# Reshaping a minibinder against the Erysimum latent virus capsid protein

The target was the capsid protein of Erysimum latent virus, a plant virus.

Target sequence: MTSSRSTELIETQEDVVRKLSQKTPVSNFSALPLPNGPQAPTQLQPFQFEFPLPAGQEGSVTLPLATFPKMATFLSRHRRAQLTQLHAVVSPSAVSIGHPLTVQLIWVPASSTTTSSQILGTYGGQQISVGGQVTNSSPAKVSANLLMMNPHIKDSTSYTDTPKLLVYSTPAVPDDKLTTSSASIIVFGEVLLSSPQLNPSA

Starting minibinder, 89 residues: SRYAELFKGKTKREFADELEKFLYKNAKDTKEAKMNIKIFMMMLREEIDEMTNYDLRVFLIFFYEGHPEDFPGLSYEEYIDFLDGFFNQ

Predicted complex (target, then binder):
Amino acid sequence: MTSSRSTELIETQEDVVRKLSQKTPVSNFSALPLPNGPQAPTQLQPFQFEFPLPAGQEGSVTLPLATFPKMATFLSRHRRAQLTQLHAVVSPSAVSIGHPLTVQLIWVPASSTTTSSQILGTYGGQQISVGGQVTNSSPAKVSANLLMMNPHIKDSTSYTDTPKLLVYSTPAVPDDKLTTSSASIIVFGEVLLSSPQLNPSA
Amino acid sequence: SRYAELFKGKTKREFADELEKFLYKNAKDTKEAKMNIKIFMMMLREEIDEMTNYDLRVFLIFFYEGHPEDFPGLSYEEYIDFLDGFFNQ
């Protein structure tokens, strides 16, 4: 069942690519430069986005990279995508001063069975505490090991082992009335995009 | 689709509101599943007006496939039927 769903998802992605490829190449795509050399057009696309951690509550977040909507925009415009860098950083908010938070995070392959309780026992797992009386907390930067995870996030026969981020956050004192998060996760990196889609669907 | 009437004349924003209700209704009753939905919907709403219908549908499928433990009572076929209510208008 899971394998069938994965195959079906991959086939759905290929159906989307085929549909985008059938758009007529009219002059109204004139912003795209023509290639001037022997190689196909490529683009190194930096990306950065953030999401807040739970406010005042213990939380576990699993974030498979392929489900980030901001990546969908530029992925839809190219047939091929390969991660060249992938990182996550904990960014404290001003609220953390009065509402300290401990954050554990790790990049693992999507097929990994690692749970949020196993982060610190897994190679590459990191922990940072933010807020409270500690003013010199360095942000933990966790980088995906792209030699051990599948960096090809489009035009692959499978999205098995593409990166996913596991995050586990624990407030020093839970507060179910707090509505502002003590920290956000900033995810950033670069993607090598190639084989552009002409005139993608609006 | 059983959901075609639900989505008749609906915008992508209104679809997102119904999608969020549908996901919470079908999610495993854990803080983890609910937080995964919350984070996804927050990011989706920031981008949804810029996404094509095809991209949106694909990423909704990716979300379901990427969180297999969050929706144990929701089959792929039932999920696709819901999506088709909006995307096959």
């Amino acid at each position: 069942m899971t394998s069938s769903r994965s195959t079906e998802l991959i086939e759905t992605q290929e159906d989307v690519v085929r549909k985008l490829s059938q758009k007529t190449p009219v002059s109204n795509f004139s912003a795209l430069p023509l290639p001037n050399g022997p190689q196909a057009p490529t683009q190194l696309q930096p990306f950065q986005f953030e999401f807040p951690l739970p406010a005042g509550q213990e939380g576990s977040v699993t974030l498979p990279l392929a489900t980030f909507p901001k990546m969908a925009t530029f992925l839809s415009r190219h047939r091929r995508a390969q991660l060249t860098q992938l990182h996550a950083v904990v960014s404290p908010s001003a609220v953390s001063i009065g509402h300290p938070l401990t954050v554990q995070l790790i990049w693992v392959p999507a097929s990994s069975t690692t749970t949020s309780s196993q982060i610190l026992g897994t190679y590459g797992g990191q922990q940072i505490s933010v807020g409270g009386q500690v003013t010199n907390s360095s942000p933990a930067k966790v980088s995906a090991n792209l030699l051990m995870m599948n960096p090809h996030i489009k035009d692959s026969t499978s999205y098995t082992d593409t990166p996913k981020l596991l995050v586990y956050s624990t407030p020093a004192v839970p507060d179910d009335k707090l509505t502002t998060s003590s920290a956000s996760i900033i995810v950033f990196g670069e993607v090598l995009l190639s084989s552009p889609q002409l005139n993608p669907s609006a | 689709s059983r959901y075609a009437e639900l989505f008749k004349g609906k915008t992508k924003r209104e679809f997102a509101d119904e999608l969020e209700k549908f996901l919470y209704k079908n999610a495993k009753d854990t803080k983890e599943a609910k937080m995964n939905i919350k984070i996804f919907m927050m990011m989706l709403r920031e981008e949804i007006d810029e996404m094509t219908n095809y991209d949106l549908r694909v990423f909704l499928i990716f979300f379901y496939e990427g969180h297999p433990e969050d929706f144990p009572g929701l089959s792929y076929e039932e999920y696709i039927d819901f999506l088709d209510g909006f995307f096959n208008q």

The site on the target ran from a largely nonpolar strand surface around F51 and V61, across a loop carrying A66, T67 and F68, to a helix bearing P69 and K70. The starting binder met it mainly through helix 3 (M35, N36, I39, M43, E47) and helix 4 (F59, F62). The structures and binding effects described here, however plausible, were computed rather than measured.

## E46Q+Y64W+H67Q

Against the target, E46Q+Y64W+H67Q made for a worse predicted binder. Binder H67 had rested on target P64, E46 had grazed target K70, and Y64 had no regular partner. The candidate could not be placed reliably, so the contacts offered no explanation. The starting design remained the running best.

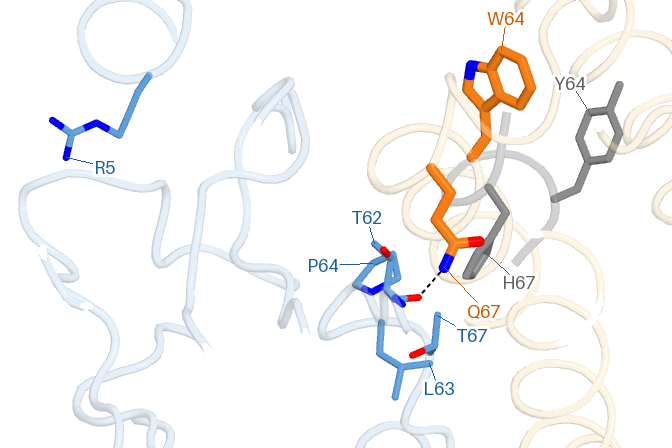
Binder H67Q and Y64W are shown with target T62, P64 and T67, with old side chains gray, new ones orange and target residues blue. Dashes in these pictures mark polar contacts in a single prediction; the discussion ignores those that don't recur across predictions.

## I39F+F62N+F71Y

Benchmarked against the running best, I39F+F62N+F71Y ranked about equally for predicted binding. Binder F39 kept target F51 and V61 and added L63, suggesting room for a nonpolar ring. Binder N62 traded target A66 for T67 while keeping Y159, and position 71 stayed out of contact. Nothing was carried forward.

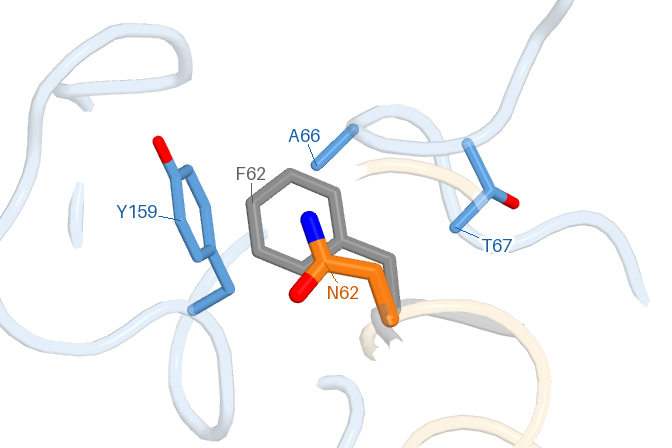
Binder F62N is shown with target A66, T67 and Y159, the old binder laid onto the new pose.

## Y54N+F59L

Once the binder took on Y54N+F59L, its predicted engagement with the target was greatly enhanced. On helix 4, F59 had lain against target A66, T67 and A72, whereas L59 met T67 and P69. Binder Y54 had skimmed target S201, and N54 had no consistent partner.

The binder resettled, bringing I39, F40 and M43 against target L63, T67 and F51, respectively. Shedding aromatic bulk may have let helix 3 seat better, although neither replacement was tested alone. This became the running best.

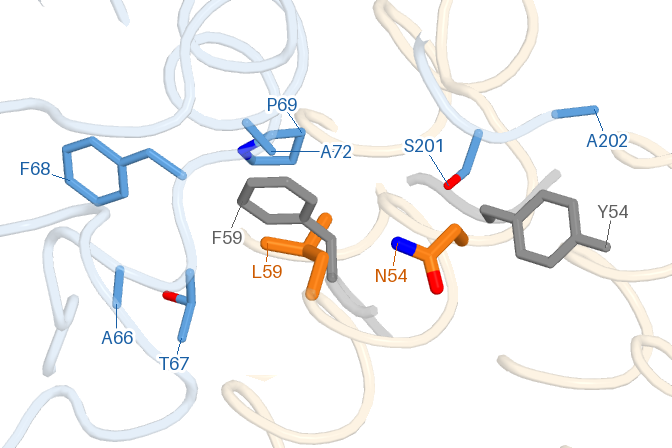
Binder F59L and Y54N are shown with target A66, T67, P69, A72 and S201.

## F7L+M42R

Edited by F7L+M42R, the binder was predicted to bind far less strongly. On helix 3, R42 kept methionine's contact with target P52 and added a salt bridge to E50. But the binder moved, and its I39, F40 and M43 lost their newly gained contacts. The charge pair may have drawn it out of register, or L7, off the interface on helix 1, may have disturbed the fold. Both were dropped.

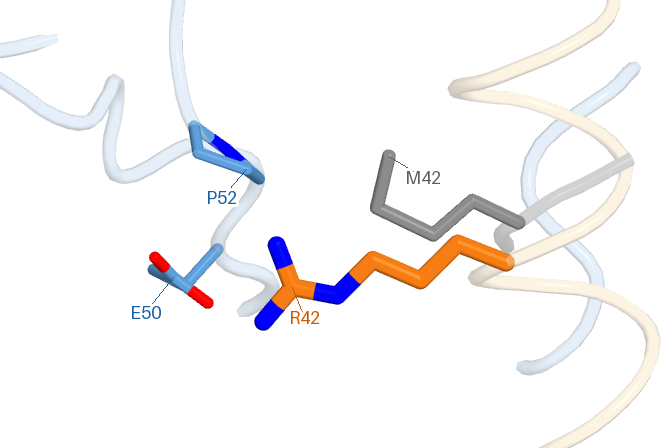
Binder M42R is shown with target E50 and P52.

## K31Y+L44V

K31Y+L44V made for a worse binder in the predictions. Binder K31 had only brushed target E58, while Y31 lay along E58 to S60 and hydrogen-bonded to the E58 and G59 backbones. Further along helix 3, V44 scarcely reached target P69, which leucine had covered. That loss may have outweighed the gains, but the two effects were not separated. Neither replacement was kept.

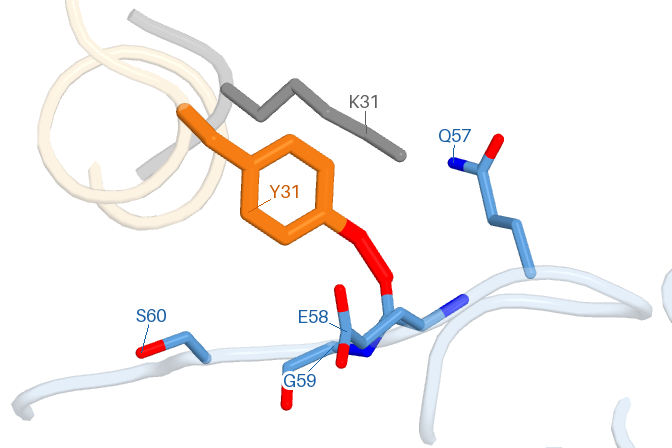
Binder K31Y is shown with target E58, G59 and S60.

## I39Y+E47L

Compared with the running best, I39Y+E47L ranked far lower for predicted binding. Binder Y39 hydrogen-bonded to the target's P52 backbone and gave up L63, while binder L47 still touched target P69 and K70. The binder shifted, losing contacts through F40, M42 and M43. Since phenylalanine had been tolerated at 39, accommodating the hydroxyl was a plausible cost, as was losing the charge at 47. The candidate was discarded.

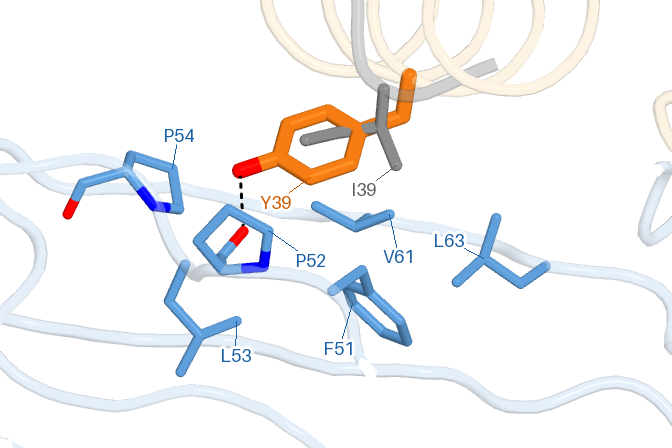
Binder I39Y is shown with target F51, P52, V61 and L63.

## M43W+E47Q+L59Y

With M43W+E47Q+L59Y, the binder's modelled engagement was severely impaired. Binder M43, E47 and L59 had all converged on target P69, so two large rings might have crowded that spot. No dependable arrangement emerged to check this idea, and the running best stood.

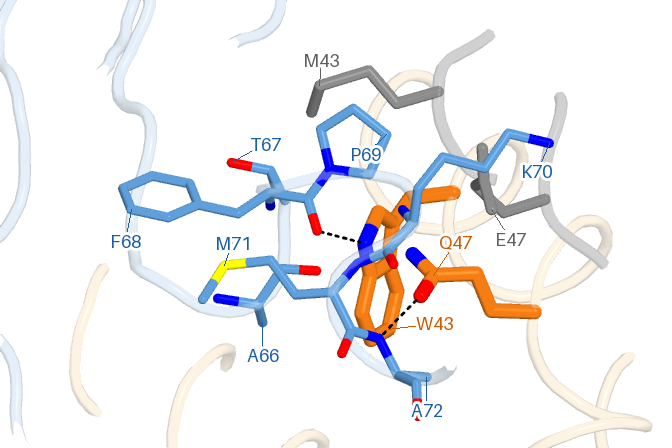
Binder M43W and E47Q are shown with target F68, P69 and K70.

## M42L+M51V+G66M

Carrying M42L+M51V+G66M, the binder was expected to bind about as strongly. Its L42 retained target P52, and its loop residue V51 leaned on target T73. On helix 4, G66 had hardly reached target P64, whereas M66 spanned P64, A66 and Y159. The extra contact brought no net predicted benefit, and none of these was kept.

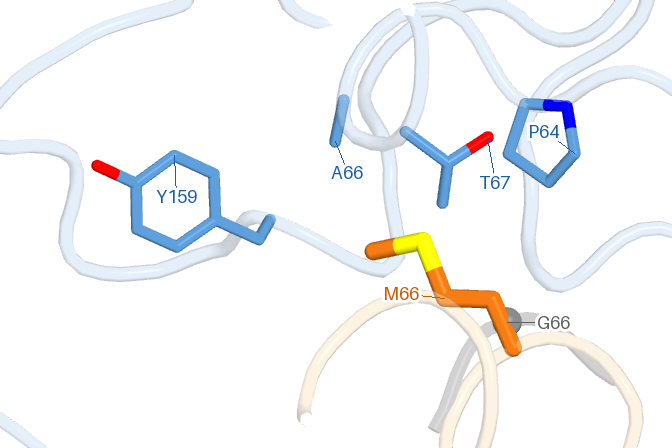
Binder G66M is shown with target P64, A66 and Y159.

## N36W+F62L+G66W

N36W+F62L+G66W made for a far worse predicted binder. Binder N36 had hydrogen-bonded to the target's T62 backbone, but W36 lay against P64 and T67 instead. In the altered pose, binder L62 left target A66 for L75 and K154, and W66 reached target I153. Binder M43 lost target F51 and F68. Losing a polar anchor while adding bulk may have displaced the helices. The candidate was dropped.

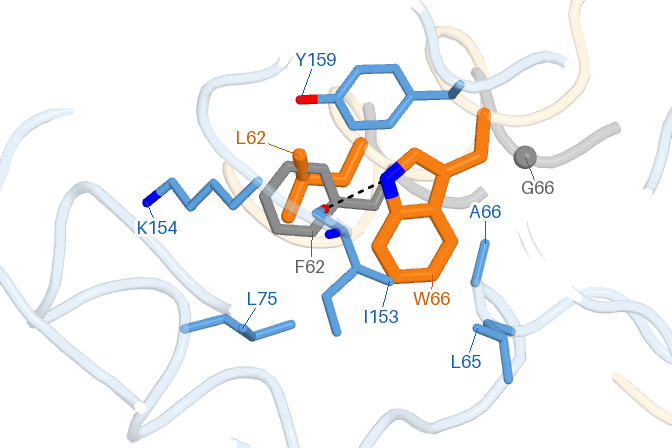
Binder F62L and G66W are shown with target A66, L75, I153 and K154, the old binder laid onto the new pose.

## E47Q+N53I

Set against the running best, E47Q+N53I ranked about level for computed binding. Binder Q47 kept target P69 and K70 and hydrogen-bonded to T73, suggesting that a negative charge was dispensable here. Binder position 53, previously free, now grazed target A202. Neither replacement was retained.

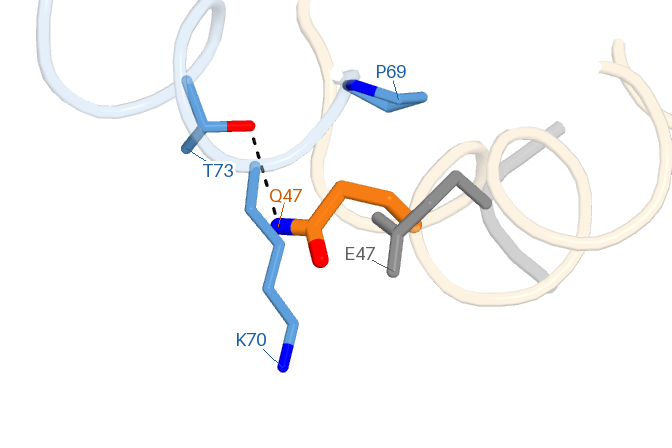
Binder E47Q is shown with target P69, K70 and T73.

## N53K+N88D

When the binder took on N53K+N88D, its predicted engagement was preserved. Neither position, on helices 4 and 5 respectively, made a lasting target contact before or after, which fitted the outcome. The running best was unchanged.

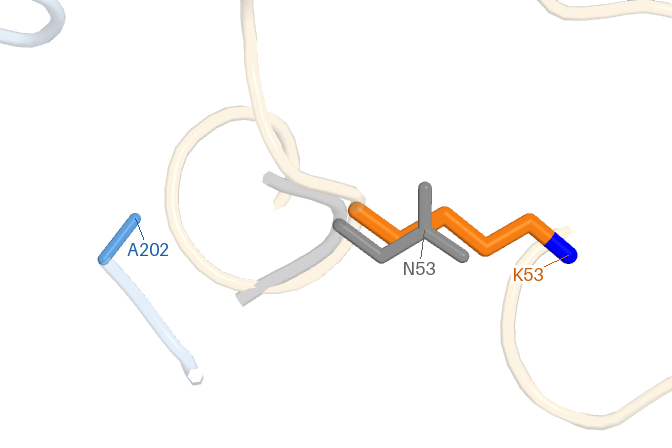
Binder N53K is shown with target A202.

## E47D+F62N+N88D

Edited by E47D+F62N+N88D, the binder was predicted to bind slightly more strongly. Its shorter D47 stayed against target P69 and K70 and formed a salt bridge with the lysine. Binder N62 kept phenylalanine's contact with target A66 and added a hydrogen bond to its backbone, while binder D88 remained uninvolved. Either polar interaction could have helped, but neither was isolated. All three replacements entered the running best.

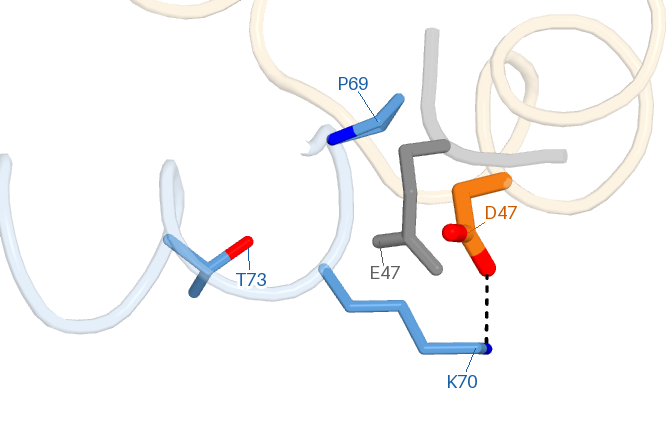
Binder E47D is shown with target P69, K70 and T73.

## M35S+M43W+G66F

M35S+M43W+G66F made for an essentially unchanged binder in the predictions. Binder position 35 exchanged target P54 for a hydrogen bond to the S60 backbone. Binder W43 kept methionine's partners and added target P52 and L63, while F66 covered target P64, A66 and Y159. Losses elsewhere, including binder I39's contact with target F51, may have offset these gains. Tryptophan could evidently fit at 43 in this setting, but the candidate was not adopted.

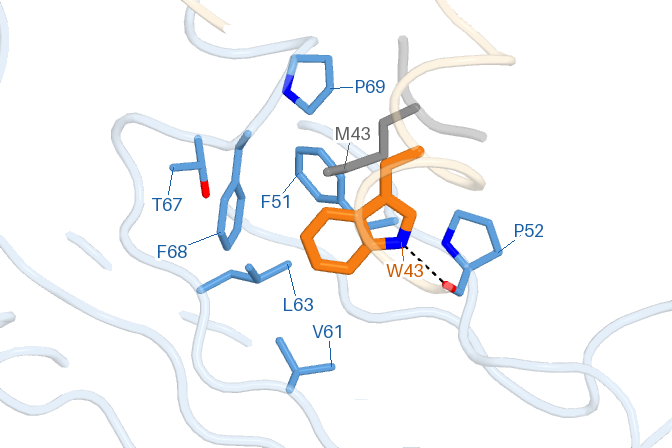
Binder M43W is shown with target F51, P52, L63, F68 and P69.

## E46K+D47E

Benchmarked against the running best, E46K+D47E ranked about equally for predicted binding. Binder E46 and D47 had both formed salt bridges with target K70. These disappeared, and binder K46 paired with target E50 instead, possibly compensating. The running best stayed in place.

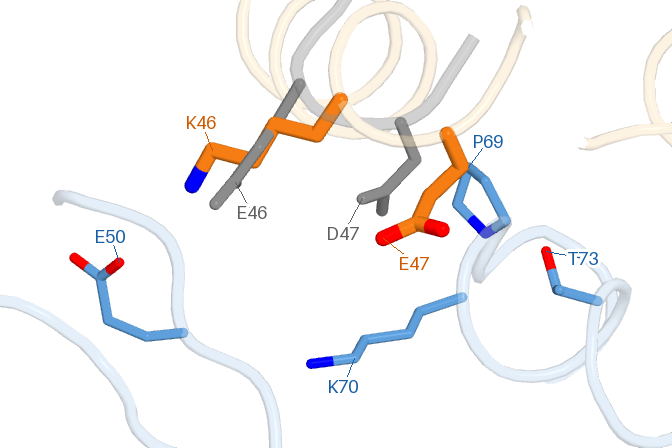
Binder D47E and E46K are shown with target E50, P69 and K70.

## I39V

With I39V, the binder's predicted engagement was slightly enhanced. Valine kept isoleucine's contacts with target F51 and V61 and added P54. As the only replacement, it could be credited with the gain, perhaps because a compact, branched side chain sat more comfortably on this nonpolar surface. It was carried forward.

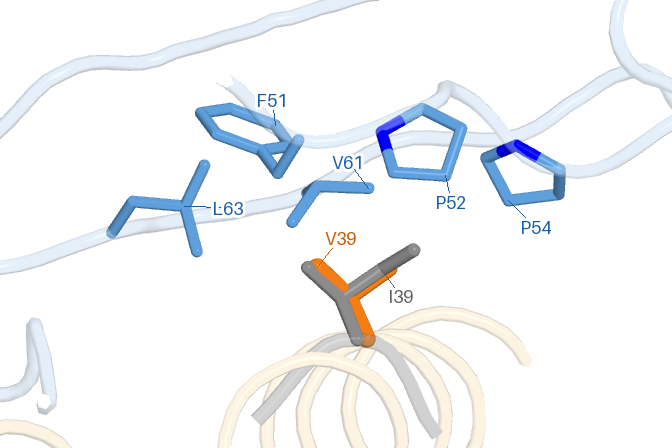
Binder I39V is shown with target F51, P54 and V61.

## D47E+N54Y+N62D

After D47E+N54Y+N62D, the binder was expected to bind about as strongly. Binder position 47 swapped its salt bridge with target K70 for a hydrogen bond to T73. Binder position 54 lost its contact with target S201, and D62, lacking the amide donor, lost the bond to the target's A66 backbone. Tyrosine's return at little apparent cost hinted that F59L mattered more in the earlier pair, though the accompanying replacements clouded that reading. Nothing was retained.

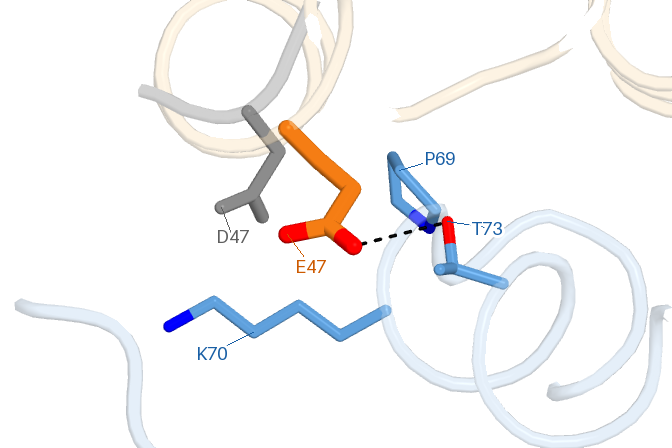
Binder D47E is shown with target P69, K70 and T73.

## I39V+E47D+Y54N+F59L+F62N+N88D

The overall best design carried these six replacements. It ranked far above the start for predicted binding, with a confidently modelled interface.

Final sequence: SRYAELFKGKTKREFADELEKFLYKNAKDTKEAKMNIKVFMMMLREDIDEMTNNDLRVLLINFYEGHPEDFPGLSYEEYIDFLDGFFDQ

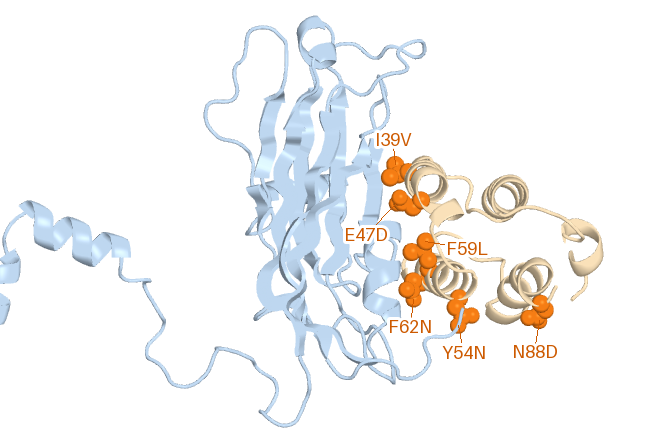
The whole final complex is shown with the target pale blue, the binder pale orange and the side chains that differ from the start as orange spheres.

The predictions favored a nonpolar face on binder helix 3, with M35 and a compact V39 over target P54 and V61, F40 on target T67, and M43 spanning target F51, F68 and P69. Binder N36 supplied a hydrogen bond to the target's T62 backbone. On helix 4, they favored leucine at 59 against target T67 and P69, introduced together with N54. Binder D47 beside target K70 and N62 beside target A66 accompanied a small gain, but neither appeared essential.

The predictions disfavored candidates with tryptophan at binder position 36, tyrosine at 39 or 59, arginine at 42 or valine at 44, although each came with other replacements. Added bulk or new hydrogen bonds were no assurance of better predicted binding. What the predictions favored most was keeping helix 3 seated, since every candidate seen to pull binder M43 off target F51 fared far worse.